Design review of a nanobody against a DUF1850 domain-containing protein from Vogesella

The starting design was a 122-residue nanobody that sat on its target, a DUF1850 domain-containing protein from Vogesella, mainly through the CDR2 and CDR3 loops. All structures and binding outcomes described here were computed rather than measured.

Target sequence: MALCLSAGGASIKLAVSAFSLVWLHSIEKIDWQEDWQVGSDTLTLATAWVKGSGAGMEIPDGAVHEGGRWRYHPRLQVAQLSLVRSAYSPDYRLCLPGQPCRPLADWLPAAATPTEIRACREEDAAR

Starting design: DVQLVESGGGLVQPGGSLRLSCAASGFLLEKYIVGWFRQAPGKEREFIGAISEIINIKWYAYSEKGRFTISRDNSKNTLYLQMNSLRPEDTAVYYCAAQRTLILVLEEFKYWGQGTLVTVSS

Here is the predicted structure of the unmutated complex.
């Protein structure tokens, strides 16, 4: 199984079975982290983390405070994420197994919005 | 008071299109994660997709091949669901819902509309 990123006609296939998305809420200055698992045709949100108190936002029921962050297990299964990006705001960061987190722009320019993220098969012809 | 009101449901033939609307009053949709669910007769309510303007993400539950698109108009405080290439299995009551958390957690949708019926039948 693989992770496919696409935007503006460009497409990238990553041979991974997991990834994390990290982003900064520009007004609240709070890092959000989501740990995703890559299936054959779905993405599963396994763990989500919110640093701090959530800055006036509600903390989900069943969250556990751990290491200065709130952790929960949404167990959300989706086929696709669509990220609305801008060259004028902080970008999403993508974390792959065994690698430091990097801006999503390292793979696809921020101006190429929206960026679609989905599970794909290793044999799919993604160019 | 806080209200979500769906509209735009109706009878449509297979292959047809509908746009559902969800008008909010008493709160600003742009400050919430908002989304669409549906419930077919005899089935559990199922998640269709959601949008957050706060973190600029859309989530889609199905590989719909672009059949369903979620959008919003903040000037009208209204959420939309554009449904194309409709099939009989899309027949259901469609609900919009909102949650106050910044991360999508399906159990945290606490604000619900009353639903609008979509019937896809030849």
């Amino acid at each position: 199984m693989a992770l496919c990123l696409s935007a503006g006609g460009a497409s990238i296939k990553l041979a991974v079975s997991a990834f994390s998305l990290v982003w900064l809420h520009s007004i609240e200055k709070i890092d959000w982290q989501e740990d995703w698992q890559v299936g054959s045709d779905t993405l599963t949100l396994a763990t989500a983390w919110v640093k701090g108190s959530g800055a006036g936002m509600e903390i989900p029921d069943g969250a556990v405070h751990e290491g200065g962050r709130w952790r929960y297990h949404p167990r959300l299964q989706v086929a696709q994420l669509s990220l609305v990006r801008s060259a004028y705001s902080p970008d999403y960061r993508l974390c792959l197994p065994g690698q430091p987190c990097r801006p999503l722009a390292d793979w696809l320019p921020a101006a190429a919005t929206p960026t679609e993220i989905r599970a794909c098969r290793e044999e799919d012809a993604a160019r | 008071d806080v209200q979500l009101v769906e509209s735009g449901g109706g009878l449509v033939q297979p292959g047809g299109s509908l746009r559902l609307s969800c008008a909010a009053s008493g709160f600003l949709l742009e400050k919430y994660i908002v989304g669409w669910f549906r419930q077919a007769p005899g089935k559990e309510r199922e998640f269709i997709g959601a949008i957050s303007e706060i973190i600029n993400i859309k989530w889609y539950a199905y590989s719909e091949k672009g059949r369903f698109t979620i959008s919003r108009d903040n000037s009208k405080n209204t959420l939309y669901l554009q449904m194309n290439s409709l099939r009989p299995e899309d027949t259901a009551v469609y609900y919009c819902a909102a949650q106050r958390t910044l991360i999508l957690v399906l159990e945290e949708f606490k604000y619900w509309g009353q639903g609008t019926l979509v019937t896809v039948s030849s």

Residues are numbered sequentially along each chain, without an antibody numbering scheme. Binder Asn56, Lys58 and Tyr60 paired backbone to backbone with the target strand running from Ala79 to Val84, while binder Ile55, Ile57 and Trp59 rested on aromatic and aliphatic side chains nearby. In CDR3, the hydrophobic run from Leu102 to Leu106 covered target Ala48, Val50, Met57, Pro60, Tyr72 and Leu76. Binder Arg100 formed a salt bridge with target Glu58.

The first candidate changed asparagine 56 to tryptophan in CDR2, and predicted binding afterward was about the same. Both residues lay against target Val84 and made backbone hydrogen bonds to it and to target Tyr92. Such bonds need no particular side chain, which may explain the tolerance. The mutation was not kept.

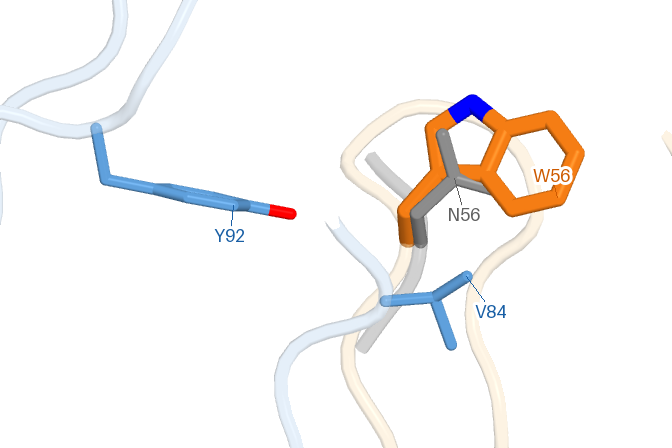
Asparagine 56 to tryptophan beside target Val84 and Tyr92, with the old side chain gray, the new one orange and target residues blue. Each close-up shows one of several predicted models, with close polar atoms joined by dashes; the text goes by what most predictions agree on, which may be fewer bonds.

Relative to the starting design, lysine 58 to methionine in CDR2 was predicted to bind about equally well. Methionine retained the backbone pairing and packing with target Ser82, suggesting that the positive charge contributed little. The starting design stayed in place.

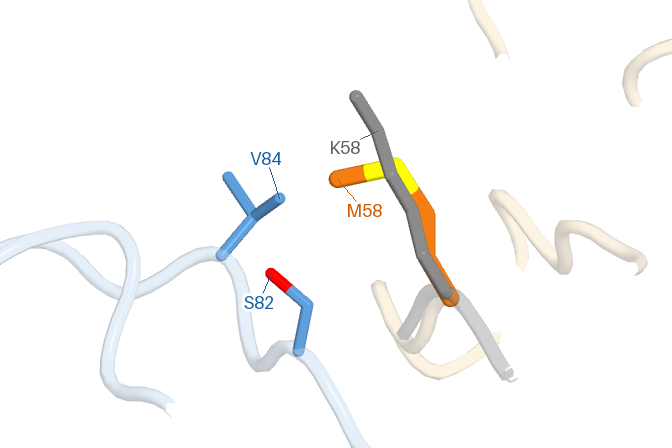
Lysine 58 to methionine, with target Ser82 and Val84.

The next candidate combined lysine 58 to threonine with leucine 102 to methionine in CDR3, and there was reason to expect stronger binding. Threonine stopped packing against target Ser82 but kept the backbone bond. Methionine held leucine's contact with target Met57 and also reached target Val50. Its longer, flexible chain may have suited that hydrophobic patch, though neither mutation was tested alone. This became the best design so far.

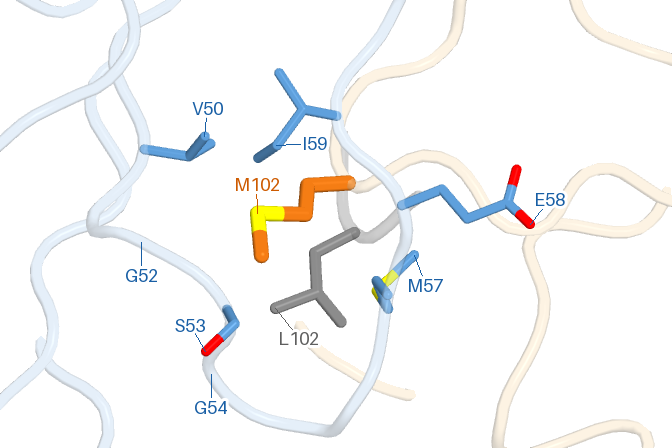
Leucine 102 to methionine, with target Val50, Met57 and their neighbors.

With leucine 28 to alanine, isoleucine 55 to proline and arginine 100 to lysine added, predicted binding was enhanced. Binder position 28, in CDR1, had no lasting target contact either way. Proline stayed on target Trp23, left Trp32, and packed against Tyr92 in place of a backbone hydrogen bond. Lysine still touched target Glu58 but lost arginine's salt bridge and its bond to the target Gly56 backbone. Binder Asn56, Trp59 and Thr101 also lost contacts, so the contacts did not explain the gain, although proline may have stiffened CDR2 usefully. All three mutations were carried forward.

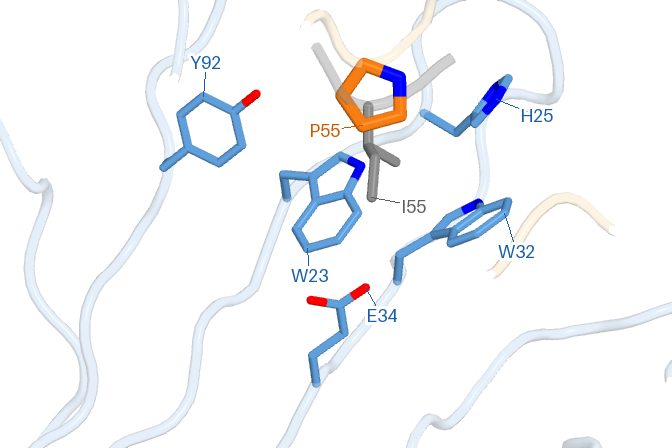
Isoleucine 55 to proline, with target Trp23, Trp32 and Tyr92.

Calculations indicated that leucine 104 to phenylalanine in CDR3 strongly disfavored complex formation compared with the best design so far. Either side chain rested on target Leu76, and binder Thr101 regained contact with target Glu58, so no lost contact accounted for the drop. The larger, rigid ring may have fitted poorly, and leucine was retained.

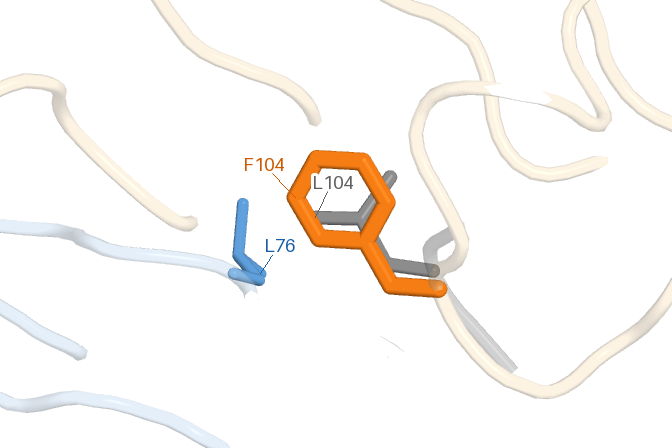
Leucine 104 to phenylalanine, with target Leu76.

The isoleucine 103 to threonine variant, set against the best design so far, was a weaker predicted binder. This CDR3 isoleucine had nestled against target Trp32, Ala48 and Val50, whereas threonine touched and hydrogen-bonded to target Tyr72. The polar bond apparently did not repay the lost hydrophobic packing, and the mutation was dropped.

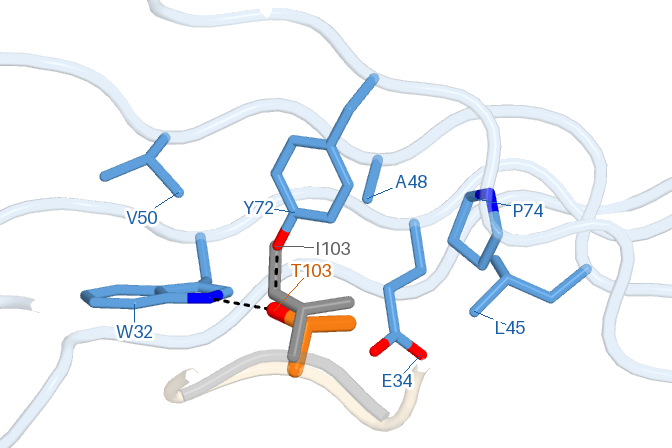
Isoleucine 103 to threonine, with target Trp32, Ala48, Val50 and Tyr72.

After threonine 58 to isoleucine in CDR2, with valine 105 to isoleucine and glutamate 108 to leucine in CDR3, predicted binding was much weaker. The backbone bond to target Ser82 survived, and binder residue 105 stayed on target Pro60 while shifting from Pro74 to Tyr72. Leucine removed a negative charge near target Asp61, but also the hydrogen bond to that residue's backbone. Binder Lys100 and Thr101 lost their packing on target Glu58 and Pro60, respectively. CDR3 seemed to have loosened from this target loop, and the set was discarded.

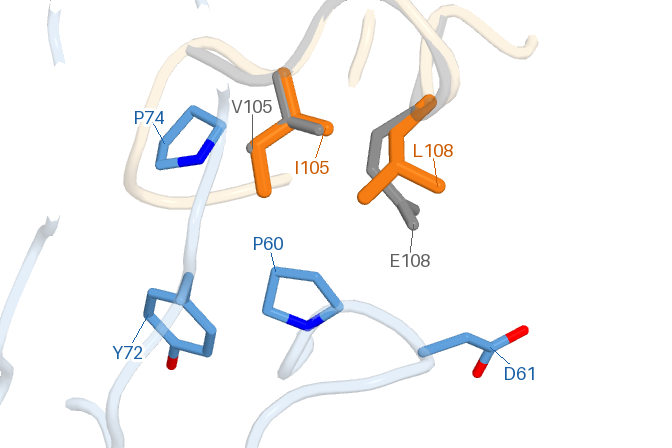
Valine 105 to isoleucine and glutamate 108 to leucine, with target Pro60, Asp61, Tyr72 and Pro74.

Another candidate carried proline 55 to isoleucine, methionine 102 to tyrosine and leucine 106 to aspartate. Relative to the best design so far, it was predicted to bind far worse. Isoleucine recovered its original contacts, and tyrosine exchanged target Trp32 for Ile30 and Val50 while keeping Met57. Aspartate scarcely reached target Leu76, where leucine had packed. Placing a charge by that hydrophobic side chain was a plausible cost, but it could not be separated from the other mutations. None was kept.

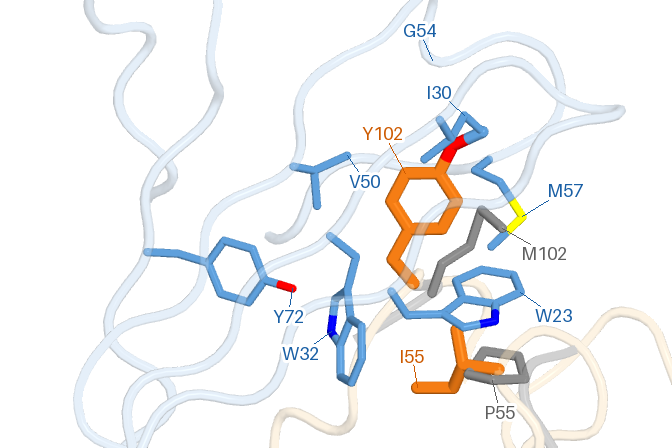
Methionine 102 to tyrosine and proline 55 to isoleucine, with target Trp23, Ile30, Trp32, Val50 and Met57.

For isoleucine 54 to arginine with proline 55 to asparagine, both in CDR2, there was reason to expect weaker binding. Isoleucine had leaned on target Ile27, while arginine only grazed Ser26 and Ile27. Asparagine gave up proline's packing on target Trp23 and Tyr92, and binder Asn56 gained a hydrogen bond to target Tyr92 but stopped packing on Val84. Polar side chains probably covered this largely nonpolar surface less well, and the pair was set aside.

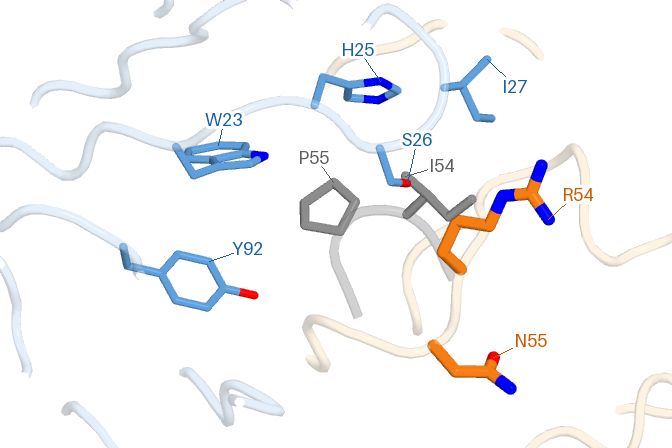
Isoleucine 54 to arginine and proline 55 to asparagine, with target Trp23, Ser26, Ile27 and Tyr92.

With isoleucine 57 to leucine applied in CDR2, modelled binding was greatly reduced. The side chain kept target Leu83 but traded Tyr92 for Leu81, while binder Trp59 regained target Trp36. Because the two residues are isomers, the result pointed to shape: isoleucine's branch near the backbone may have supported both the strand conformation and the contact with target Tyr92. Isoleucine stayed.

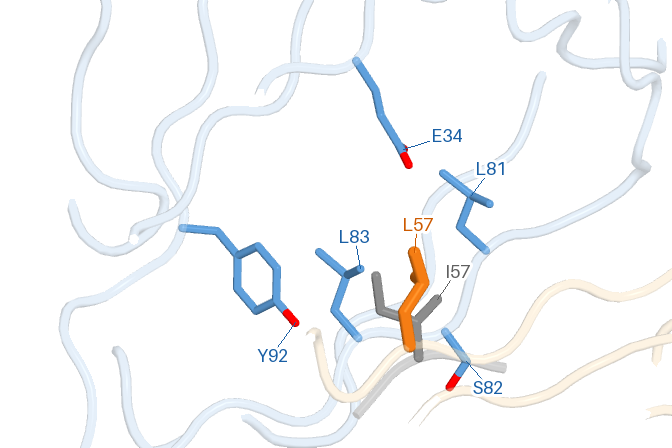
Isoleucine 57 to leucine, with target Leu81, Leu83 and Tyr92.

Calculations indicated that methionine 102 to isoleucine together with valine 105 to glutamate disfavored complex formation. Isoleucine kept target Trp32 and Met57 and added Val50, and glutamate lay on target Pro60 and Pro74 as valine had. However, binder Glu108 lost its bond to the backbone of target Asp61. Extra negative charge near this acidic loop may have been responsible, though it was not tested alone. Neither mutation was adopted.

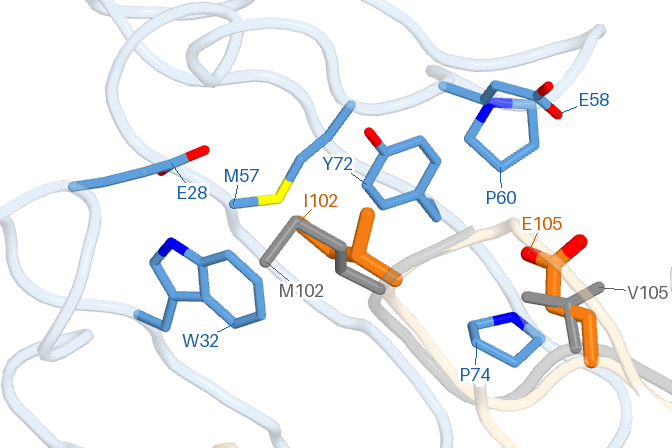
Methionine 102 to isoleucine and valine 105 to glutamate, with target Trp32, Met57, Pro60 and Pro74.

The lysine 100 to arginine reversion, set against the best design so far, was predicted to be a roughly equivalent binder. Arginine restored the salt bridge with target Glu58 and the bond to the Gly56 backbone, and binder Thr101 again touched target Glu58. These polar interactions may have done little more than replace those with water. The result also suggested that lysine had not driven the earlier three-mutation gain, but it remained in the design.

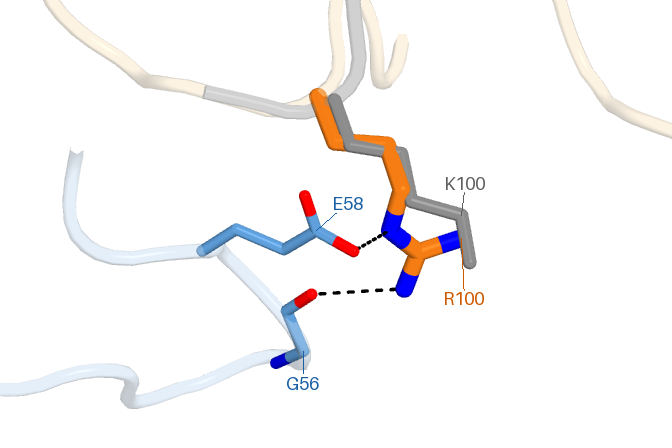
Lysine 100 to arginine, with target Gly56 and Glu58.

Computed binding after threonine 58 to tyrosine, isoleucine 103 to tyrosine and lysine 110 to leucine was much weaker. The original residues had supplied, in turn, a backbone bond to target Ser82, packing on target Trp32, Ala48 and Val50, and a salt bridge from CDR3 to target Asp61. The candidate could not be placed reliably on the target, so its contacts offered no explanation, and it was not pursued.

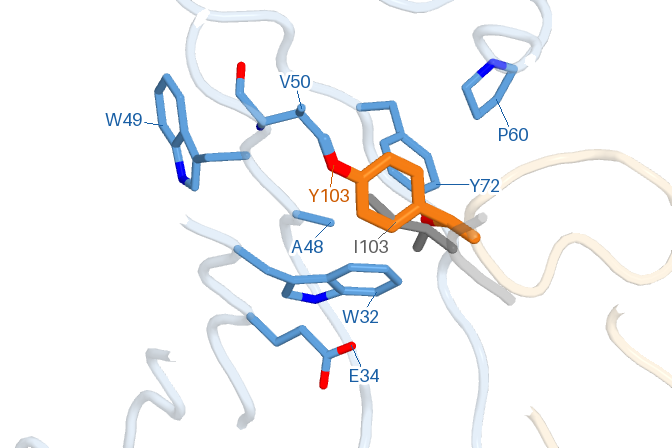
Isoleucine 103 to tyrosine, with target Trp32, Ala48, Val50 and Tyr72.

Relative to the best design so far, serine 52 to leucine in CDR2 was predicted to bind better. Serine had made no persistent contact, and leucine only brushed target Trp32. Elsewhere, binder Ile54 gained packing on target Trp23, binder Pro55 on target Trp32, and binder framework residue Phe47 on target Leu76. Binder Trp59 and Met102 lost target Val78 and Trp32, respectively. The benefit was probably indirect, with leucine settling its neighbors against the target tryptophans. The mutation was carried forward.

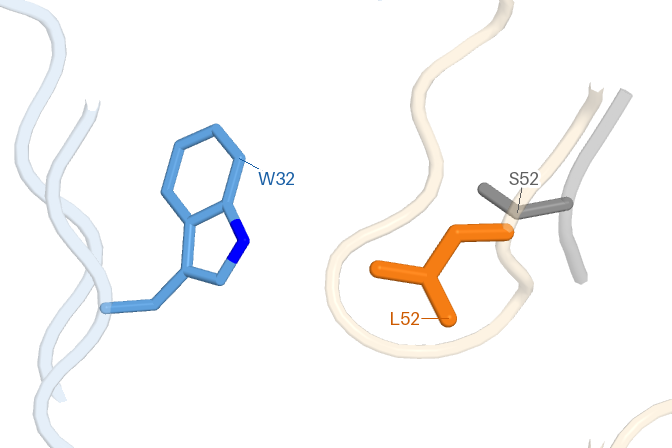
Serine 52 to leucine, with target Trp32.

When isoleucine 103 to tyrosine and leucine 106 to threonine were added to that design, there was reason to expect much weaker binding. Tyrosine kept target Val50 and Tyr72 and reached Trp32, but lost Ala48 and Pro60. Threonine made only marginal contact with target Leu76, which leucine had covered. Binder Ile54, Pro55 and Ile57 also lost packing on target Trp23 or Trp32, so the bulky ring may have crowded CDR2. Either mutation could have contributed, and both were dropped.

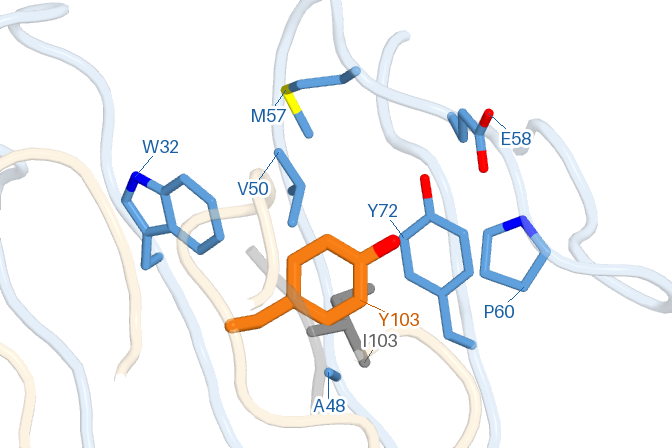
Isoleucine 103 to tyrosine, with target Trp32, Ala48, Val50, Pro60 and Tyr72.

With proline 55 to isoleucine, asparagine 56 to glycine and methionine 102 to proline applied, predicted binding was sharply reduced. Isoleucine kept target Trp23 and made a backbone bond to Tyr92, but lacked proline's packing on Trp32 and Tyr92. Glycine retained only the backbone pairing with target Val84. Binder residue 102 moved from target Val50 to Trp32 while staying on Met57, and binder Phe47, Ile54 and Ile57 lost packing as contacts formed elsewhere. Changing backbone flexibility in both loops may have disturbed their fit, and the candidate was rejected.

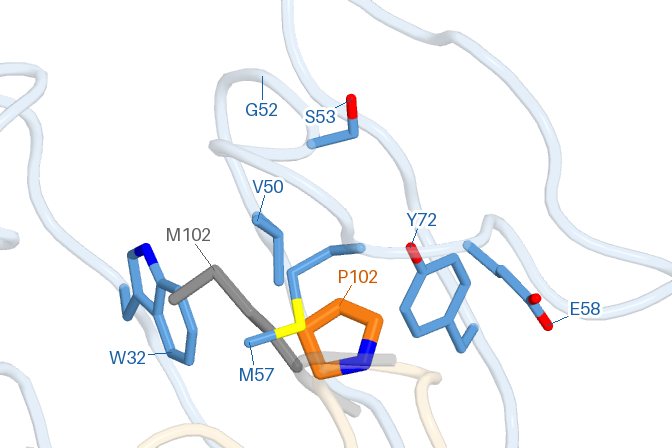
Methionine 102 to proline, with target Trp32, Val50 and Met57.

Calculations indicated that leucine 52 to asparagine, combined with asparagine 56 to glycine and methionine 102 to proline, strongly disfavored complex formation. Binder residue 52 lost its light touch on target Trp32. Glycine again gave up packing on target Val84 and the bond to Tyr92, and proline again exchanged target Val50 for Trp32. CDR2 also lost packing on target Trp23 and Trp32. The recurrence cast suspicion on the glycine and proline pair without isolating either, and none of the mutations was kept.

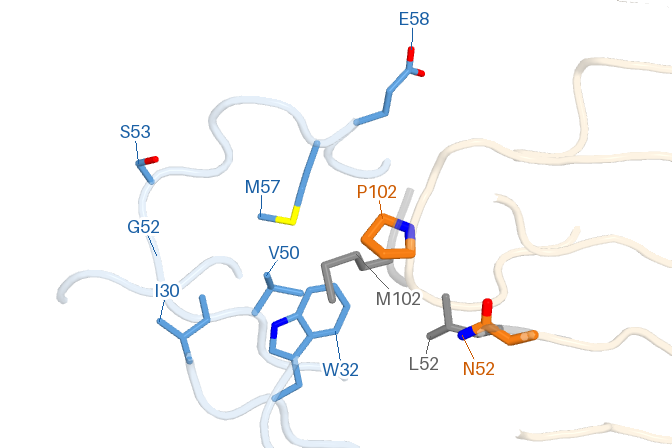
Methionine 102 to proline and leucine 52 to asparagine, with target Trp32, Val50 and Met57.

The best design overall carried leucine 28 to alanine, serine 52 to leucine, isoleucine 55 to proline, lysine 58 to threonine, arginine 100 to lysine and leucine 102 to methionine. It was predicted to bind far better than the starting design, with a confidently modelled interface.

Final design: DVQLVESGGGLVQPGGSLRLSCAASGFALEKYIVGWFRQAPGKEREFIGAILEIPNITWYAYSEKGRFTISRDNSKNTLYLQMNSLRPEDTAVYYCAAQKTMILVLEEFKYWGQGTLVTVSS

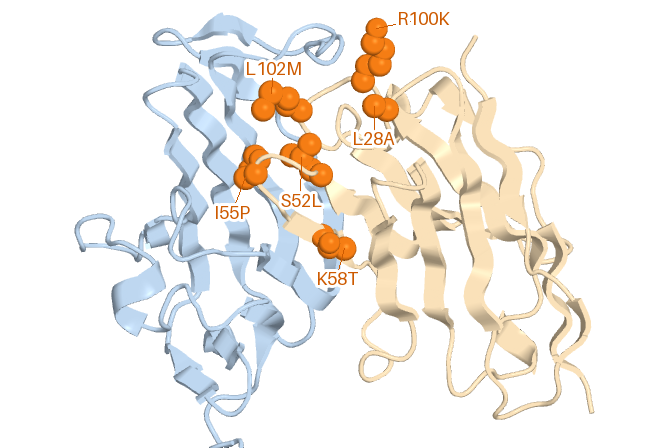
The whole final complex, with the target pale blue, the binder pale orange and side chains that differ from the start as orange spheres.

For this target, the predictions favored backbone pairing with its Ala79 to Val84 strand, supported by closely fitted hydrophobic packing. Binder positions 56, 58 and 60 carried the pairing, and tryptophan at 56 and methionine at 58 were tolerated. The clearest side-chain preferences in the binder, each from a single mutation, were leucine over serine at 52, isoleucine over leucine at 57, isoleucine over threonine at 103 and leucine over phenylalanine at 104. The favored design also placed binder Ile54, Pro55 and Trp59 on the target's aromatic residues, Met102 on target Val50 and Met57, Val105 on target Pro60 and Leu106 on target Leu76, with binder Glu108 bonded to the target Asp61 backbone. Lysine and arginine served about equally at binder position 100.

On the less certain evidence of combined mutations, the predictions favored avoiding polar or charged residues at binder positions 54, 55, 105 and 106, tyrosine at 102 or 103, glycine at 56 together with proline at 102, and leucine in place of Glu108.